# Nanobody design against the bL12 C-terminal domain

This site asked a binder to cover greasy side chains while also satisfying the glutamates, glutamines and exposed backbone beside them, across a surface made of strand, helix and loop. The target was a large ribosomal subunit protein bL12 C-terminal domain-containing protein from Amniota, and the binder was a nanobody. All structures and outcomes here were computed, not measured.

Target sequence: MGGMVPGAVPAATAPEAAEEDIPKQKERTHFTVCLTEAKPVDKVKLIKEIKNFVQGINLVQAKKLVESLPQEIKANVAKAEAEKIKQALEAVGGTAVLE

Starting nanobody: EVQLQASGGGLVQAGGSLRLSCAASGRTYSIKSMAWFRQAPGKEREFVTAIRLIDDDTSYTDSVKGRFTISRDNAKNTVYLEMNSLKPEDTAVYYCATATEFSSTIPSGPSEYAYWGQGTQVTVSS

Computed backbone of the complex, before any changes:
């Protein structure tokens, strides 16, 4: 059982992206990825990674985005895609949350 | 969800000035551009001006250039429309709107804007 959302503890059965949820509320199928913080030492790498997720943005604009956090990076994507984006941002020094 | 509150409209004589405000609340970090549109009686809603928040780039429809200025207050998630040298043809309901997707060209079509305020009436008398 990896990182937990709040909820009842179900019996663990598989190590897949279906972190066990017995939902206490309506189950979500789509998520928004928000970048909330950036480590200064990784800023250049994070700026480059932002260009992969924000269509049409140039490097100057991506730098300004990273300098004006928090920012929504990708909206309304499937859980698996949201988690991949979060992991990619975290690998380059970003702090991302799924909402 | 973004909620928008437009205010500042009223009745003014031709040649006069007004300042409109549009305050955003809710998921304000999702906003990429903020715009003003207007709709006069019997006409379609038309683009007036917009600002892209990441770099403050602006766009204006030709009929308002030099008379209207869009600006914003970064700390308050608020945009302003300063309207000078008002003409009777500026009479309309003014709507603020937000786009939540980044665009390299500031969008002027109403379909590009996800959230809309209720509008504020501007009436310019002769």
């Amino acid at each position: 059982m990896g990182g937990m959302v709040p909820g009842a503890v179900p019996a663990a059965t598989a190590p897949e992206a279906a972190e066990e949820d017995i939902p206490k509320q309506k189950e979500r199928t789509h998520f928004t990825v928000c970048l909330t913080e950036a480590k200064p030492v990784d800023k250049v790498k994070l700026i480059k990674e932002i260009k992969n997720f924000v269509q049409g943005i140039n490097l100057v604009q991506a730098k300004k985005l990273v300098e004006s956090l928090p920012q929504e990076i990708k909206a309304n994507v499937a859980k698996a895609e949201a988690e991949k984006i979060k992991q990619a941002l975290e690998a380059v020094g970003g702090t991302a949350v799924l909402e | 969800e973004v909620q928008l509150q437009a205010s500042g409209g009223g009745l003014v004589q031709a040649g006069g000035s007004l300042r409109l405000s549009c305050a955003a609340s809710g998921r304000t970090y999702s906003i990429k551009s903020m715009a003003w549109f207007r709709q006069a009686p019997g006409k379609e809603r038309e683009f007036v001006t917009a600002i892209r928040l990441i770099d403050d780039d602006t766009s204006y429809t030709d009929s308002v250039k030099g008379r209207f200025t869009i600006s914003r207050d970064n700390a308050k998630n608020t945009v302003y429309l300063e309207m000078n040298s008002l003409k009777p043809e500026d009479t309309a309901v003014y709507y603020c709107a937000t786009a939540t997707e980044f665009s390299s060209t500031i969008p002027s079509g109403p379909s590009e804007y996800a959230y809309w305020g209720q509008g504020t009436q501007v009436t310019v008398s002769s």

Residues are numbered sequentially along each chain, without an antibody numbering scheme. In the starting model, CDR1 lay against the target's strands, CDR2 met a helix, and CDR3 reached the neighbouring loop. Each mutant was built on the current lead, initially this starting design, and compared with it.

1. S30I/D56G scored below the starting design. Binder S30 had rested against target E72, while binder D56 had no stable contact. The mutant could not be placed reliably on the target, and the effects of the two mutations could not be separated.

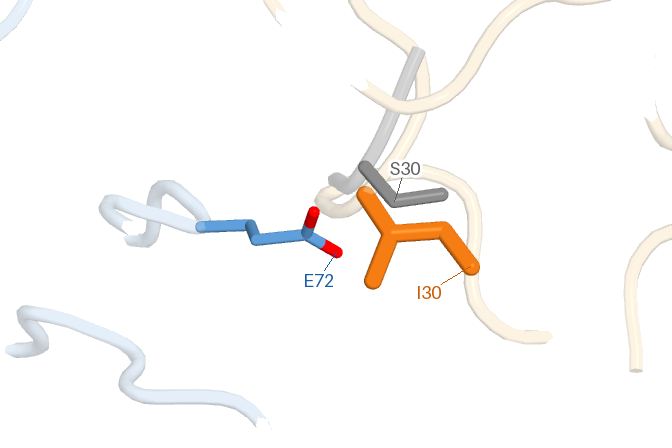
S30I beside target E72, with the old side chain in gray, the new one in orange and target residues in blue. Here and below, any dashes link polar atoms that lie close in one sampled model; the text follows the consensus of the predictions, so the two can differ.

2. S30I alone also scored below the current lead, again with an uncertain pose. Replacing the small, polar serine next to target E72 was therefore enough to do harm, perhaps because a branched hydrocarbon made a poor neighbour for a carboxylate.

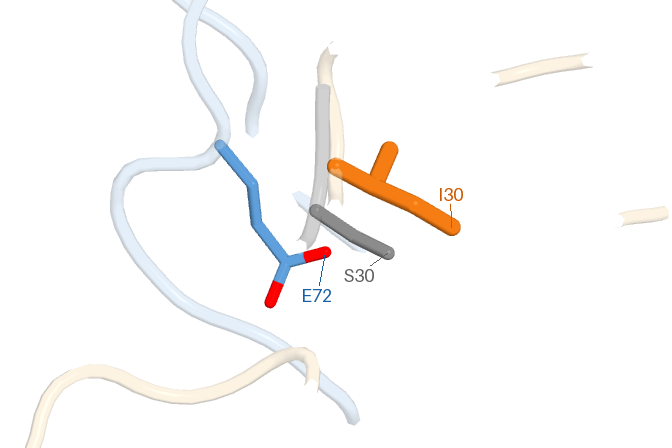
S30I with target E72.

3. S30K/K32Y/I54L/F102H scored far below the current lead. Besides changing S30, it replaced the binder lysine that hydrogen-bonded to target Q71 and the E72 backbone, the isoleucine against target K64 and L65, and the phenylalanine over target V54, I57 and Q61. No dependable complex emerged, and no single mutation could be blamed.

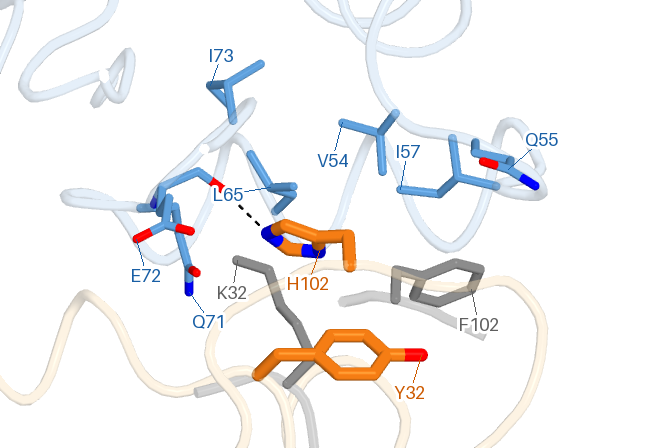
F102H and K32Y with target V54, I57, L65, Q71 and E72.

4. K32N/S33L came in below the current lead. The new asparagine only grazed target Q71 and lacked the lysine's hydrogen bonds, while binder position 33 made no lasting contact before or after. Binder I54 shifted from target K64 and L65 to Q61, and binder T100 gained a hydrogen bond to target E72, which evidently did not compensate.

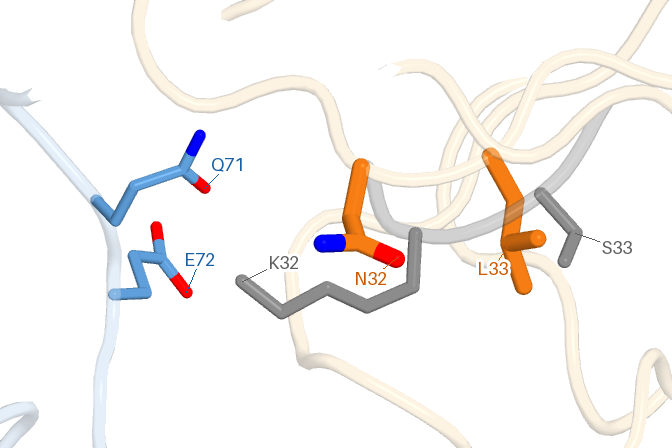
K32N and S33L near target Q71 and E72.

5. On its own, K32N scored below the current lead too. The hydrogen bonds to target Q71 and the E72 backbone disappeared, suggesting that asparagine was too short to reach the strand.

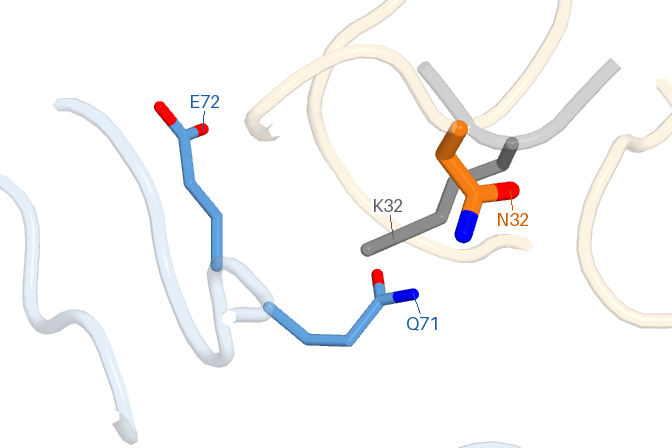
K32N with target Q71 and E72.

6. With R52Q/S104R, the score fell far below that of the current lead, and the pose became uncertain. Binder R52 had only brushed target Q61, as binder S104 had target G56. A bulky arginine may have crowded the target loop, but such light contacts did not explain the size of the loss.

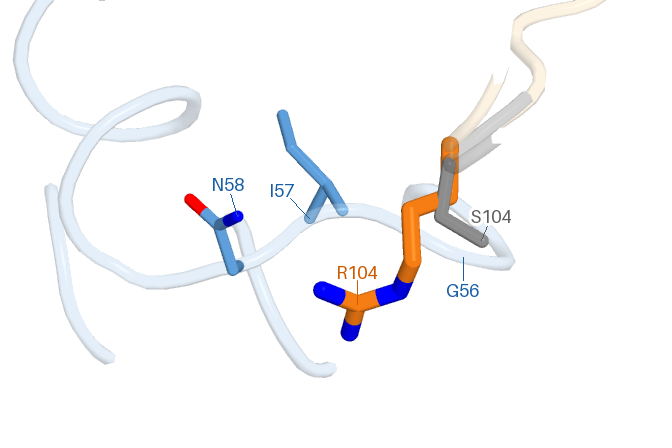
S104R beside target G56, I57 and N58.

7. F102M scored far below the current lead. The CDR3 phenylalanine had covered target V54 and I57 in the loop and Q61 on the helix, and methionine yielded no reliable complex. Since both residues are hydrophobic, the broad, rigid shape of the ring probably mattered.

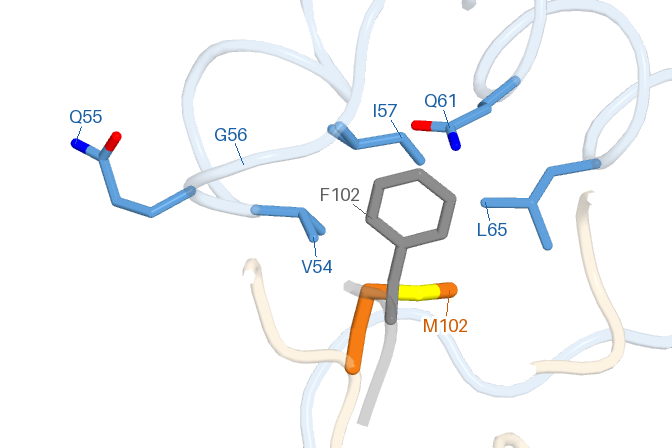
F102M among target V54, G56, I57, Q61 and L65.

8. R27P/D55E also landed far below the current lead. Binder R27 had formed salt bridges with target E72 and E99, and binder D55 had hydrogen-bonded to target Q61. Proline removed the positive charge and restricted the backbone, while glutamate lengthened the acidic side chain. Either could have contributed to the unsettled pose.

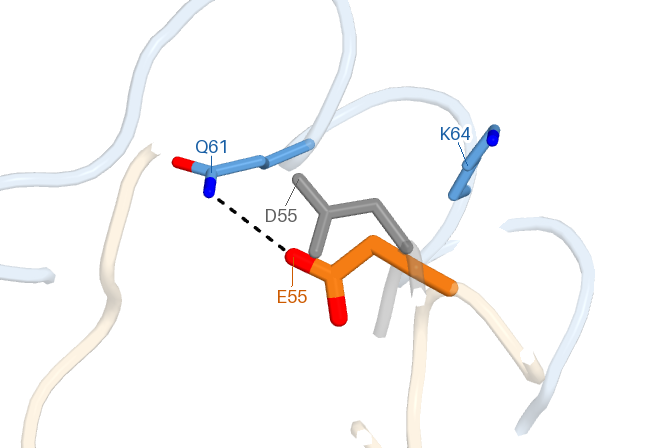
D55E with target Q61 and K64.

9. K32Y/R52N/E101K/S108L scored above the starting design and became the current lead, with all four mutations carried forward. Binder Y32 kept a hydrogen bond to the target E72 backbone and lay against Q71, while the other new residues made no persistent contact. Binder Y29 gained a backbone hydrogen bond to target Q71, and binder I54 and D55 settled against target Q61. Tyrosine's combination of reach, flat surface and a hydroxyl offered a plausible explanation, but its effect was not isolated.

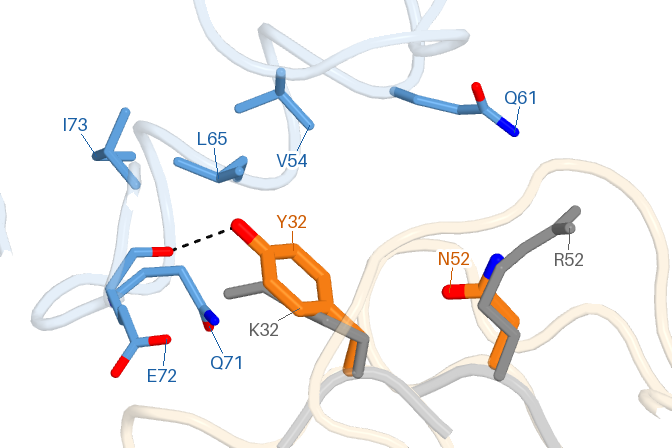
K32Y and R52N with target Q61, L65, Q71, E72 and I73.

10. Y29N/S30Y scored far below the new lead and gave no trustworthy pose. Binder Y29 had lain across target C34, P70 and E99, hydrogen-bonding to E99 and making backbone hydrogen bonds with Q71 and E72. Losing that ring may have loosened CDR1, and a tyrosine in place of binder S30 may have crowded target E72.

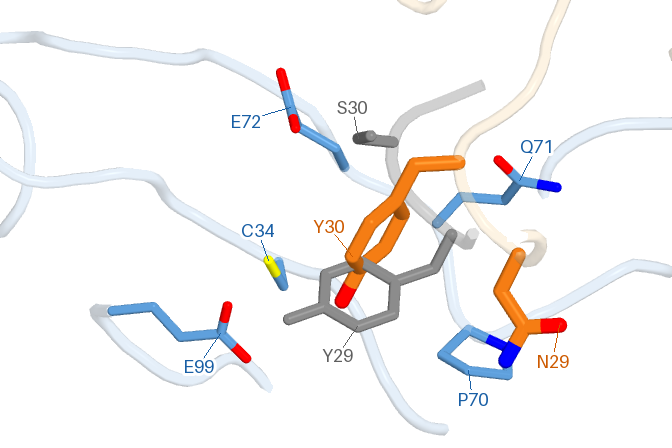
Y29N and S30Y with target C34, P70, Q71, E72 and E99.

11. D56G/A99T dropped far below the current lead. Neither binder residue had held a steady contact with the target, so contacts did not account for the loss or the uncertain pose. An effect on the nanobody's own loop shapes was possible.

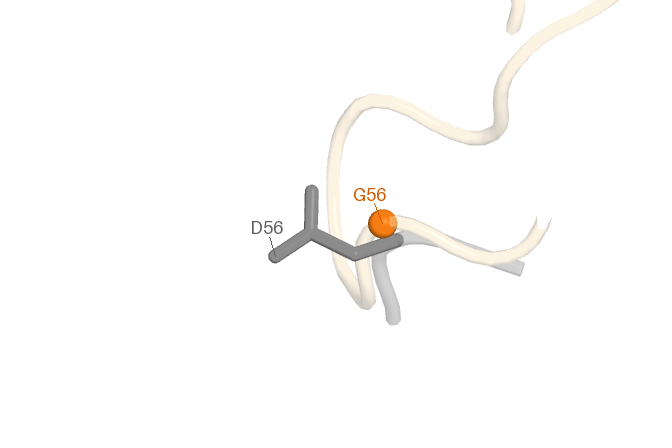
D56G, with no target residue near enough to be drawn.

12. Y29Q/Y32H/I54T/D55Q scored far below the current lead. It removed both binder tyrosines from the target strands, put a polar threonine where isoleucine had met target Q61, K64 and L65, and replaced the aspartate bonded to Q61. The complex was poorly defined, possibly through lost packing at several places at once.

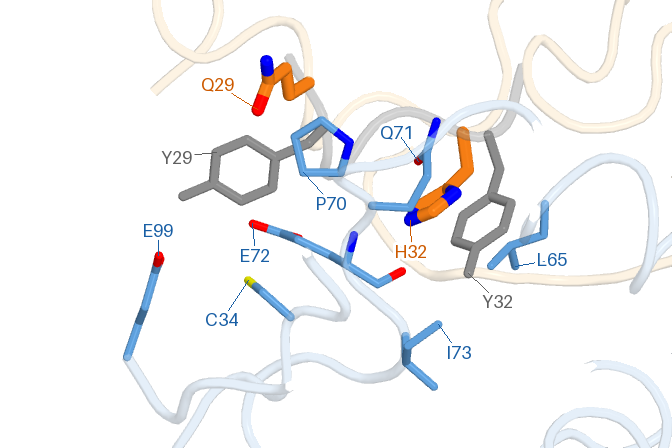
Y29Q and Y32H with target C34, P70, Q71, E72 and E99.

13. S30N alone put the score far below that of the current lead. Serine had fitted against target E72, whereas asparagine left the binder without a convincing placement. Keeping this position polar was evidently not enough.

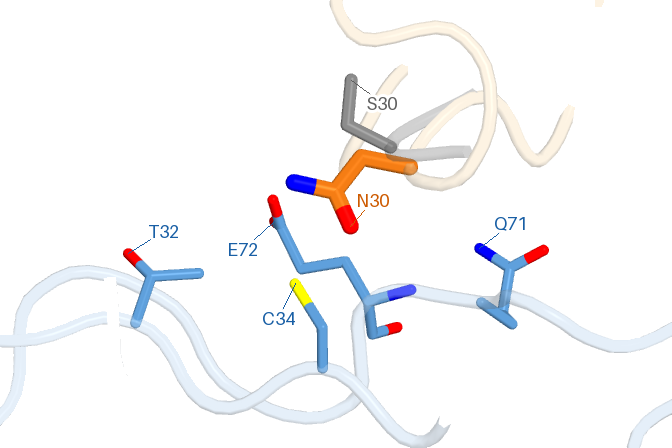
S30N laid onto the earlier design's pose, with target T32, C34, Q71 and E72.

14. N52R scored above the current lead and was kept. This reversion restored the binder's original arginine, which lightly touched target Q61 where asparagine had made no stable contact. So faint a contact hardly explained the gain, but the result suggested that mutant 9 had improved despite R52N.

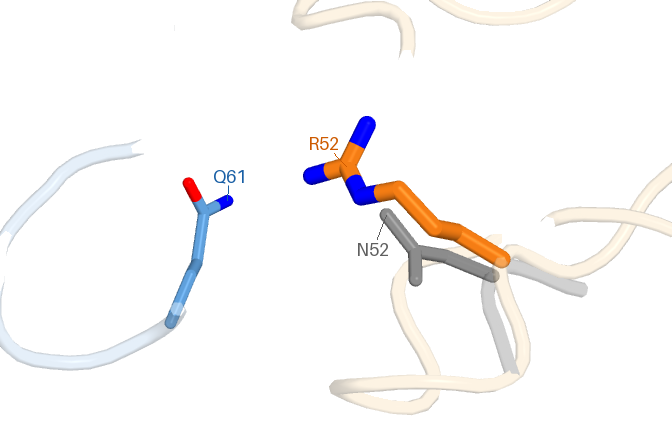
N52R near target Q61.

15. S30R scored below the current lead. The new arginine lay against target E72 and formed a salt bridge with it, but binder R27 lost its own bridge to that residue. The arginines appeared to compete for one carboxylate, so the added charge merely displaced an existing interaction.

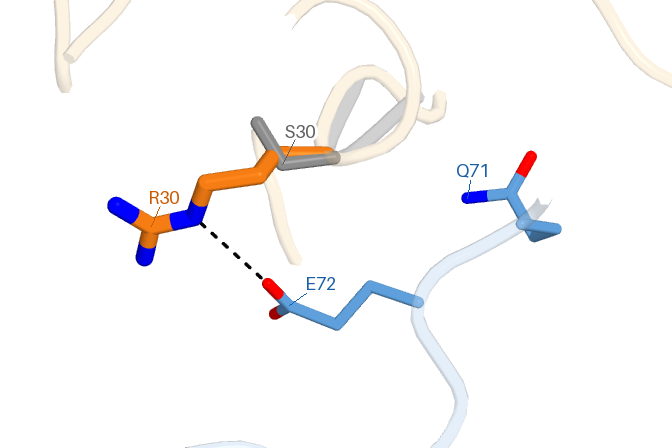
S30R with target Q71 and E72.

16. F102M, now made on the improved background, again scored far below the current lead. The ring had covered target V54, G56, I57 and Q61, and without it the pose was once more unreliable. Gains elsewhere had not made it dispensable.

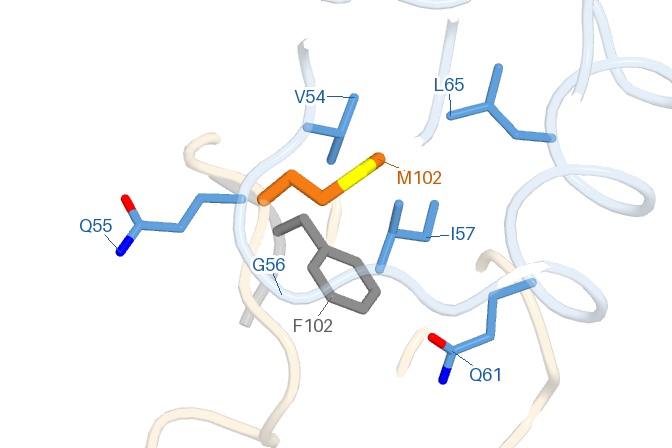
F102M laid onto the earlier design's pose, with target V54, G56, I57 and Q61.

17. R27N fell far below the current lead, with no well-defined complex. A short, neutral amide could not reproduce the arginine's salt bridges to target E72 and E99. This single mutation supported the inference that the acidic pair needed a long, positively charged partner.

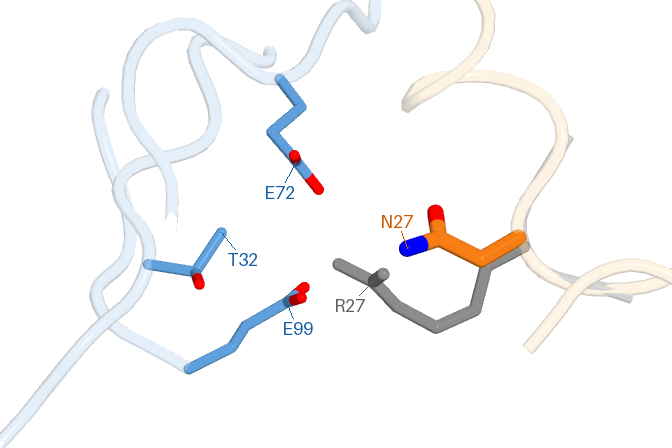
R27N laid onto the earlier design's pose, with target T32, E72 and E99.

18. I54V/T100H scored above the current lead, and both mutations were carried forward. Binder I54 had by then been resting only on target Q61, whereas valine met Q61, K64 and L65. Binder H100, like the threonine before it, only skimmed target E72. The smaller valine may have seated CDR2 better on the helix, although neither mutation was tested alone.

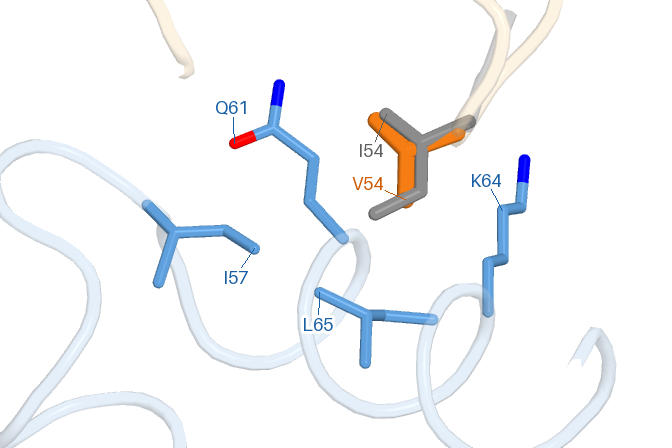
I54V with target I57, Q61, K64 and L65.

19. F102V scored far below the current lead and could not be positioned with confidence. Valine was presumably too small to span target V54, G56, I57 and Q61 as the ring had. As with methionine, hydrophobicity alone did not suffice.

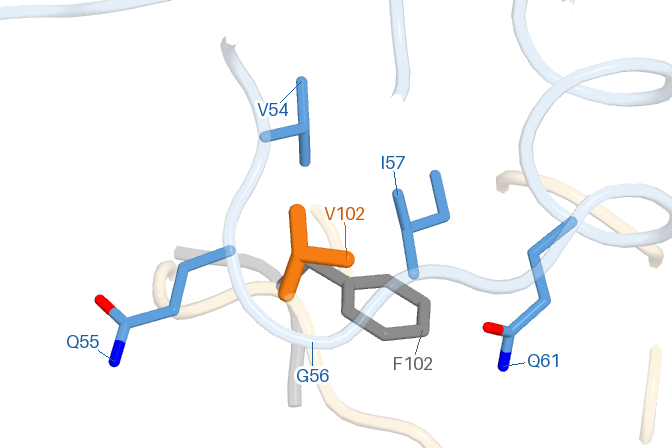
F102V among target V54, G56, I57 and Q61.

The best design overall was mutant 18, which differed from the start by K32Y/I54V/T100H/E101K/S108L. It scored far above the starting nanobody, and its interface was predicted with confidence.

Final sequence: EVQLQASGGGLVQAGGSLRLSCAASGRTYSIYSMAWFRQAPGKEREFVTAIRLVDDDTSYTDSVKGRFTISRDNAKNTVYLEMNSLKPEDTAVYYCATAHKFSSTIPLGPSEYAYWGQGTQVTVSS

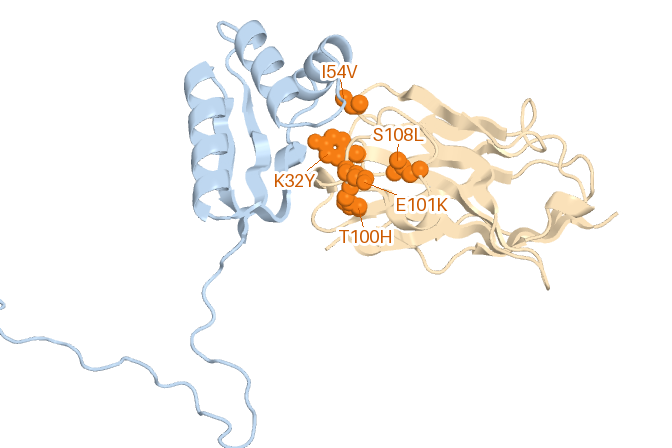
The whole final complex, with the target in pale blue, the binder in pale orange and side chains that differ from the start as orange spheres.

The predictions favored a binder that held the target's strands with CDR1 and covered its hydrophobic loop with CDR3. The clearest preferences were arginine at binder position 27 for target E72 and E99, serine at binder position 30 beside E72, and phenylalanine at binder position 102 over target V54, G56, I57 and Q61. Binder Y29 and Y32 supplied aromatic packing and hydrogen bonds along the strands, while a compact hydrophobic V54 and a short acidic D55 on the binder met the helix, though support for these choices came from contacts and combined mutations. Arginine was preferred to asparagine at binder position 52. The final model also showed a backbone hydrogen bond from binder I31 to target Q71 and a hydrogen bond from framework K76 to target S68, neither probed by mutation.

The predictions argued against trading the binder's F102 ring for an aliphatic side chain, shortening its position 27 or 32 to asparagine, or enlarging its S30, even to add a salt bridge. They also gave reason for care with residues that made little or no contact, since mutants confined to such positions could still score far below the lead.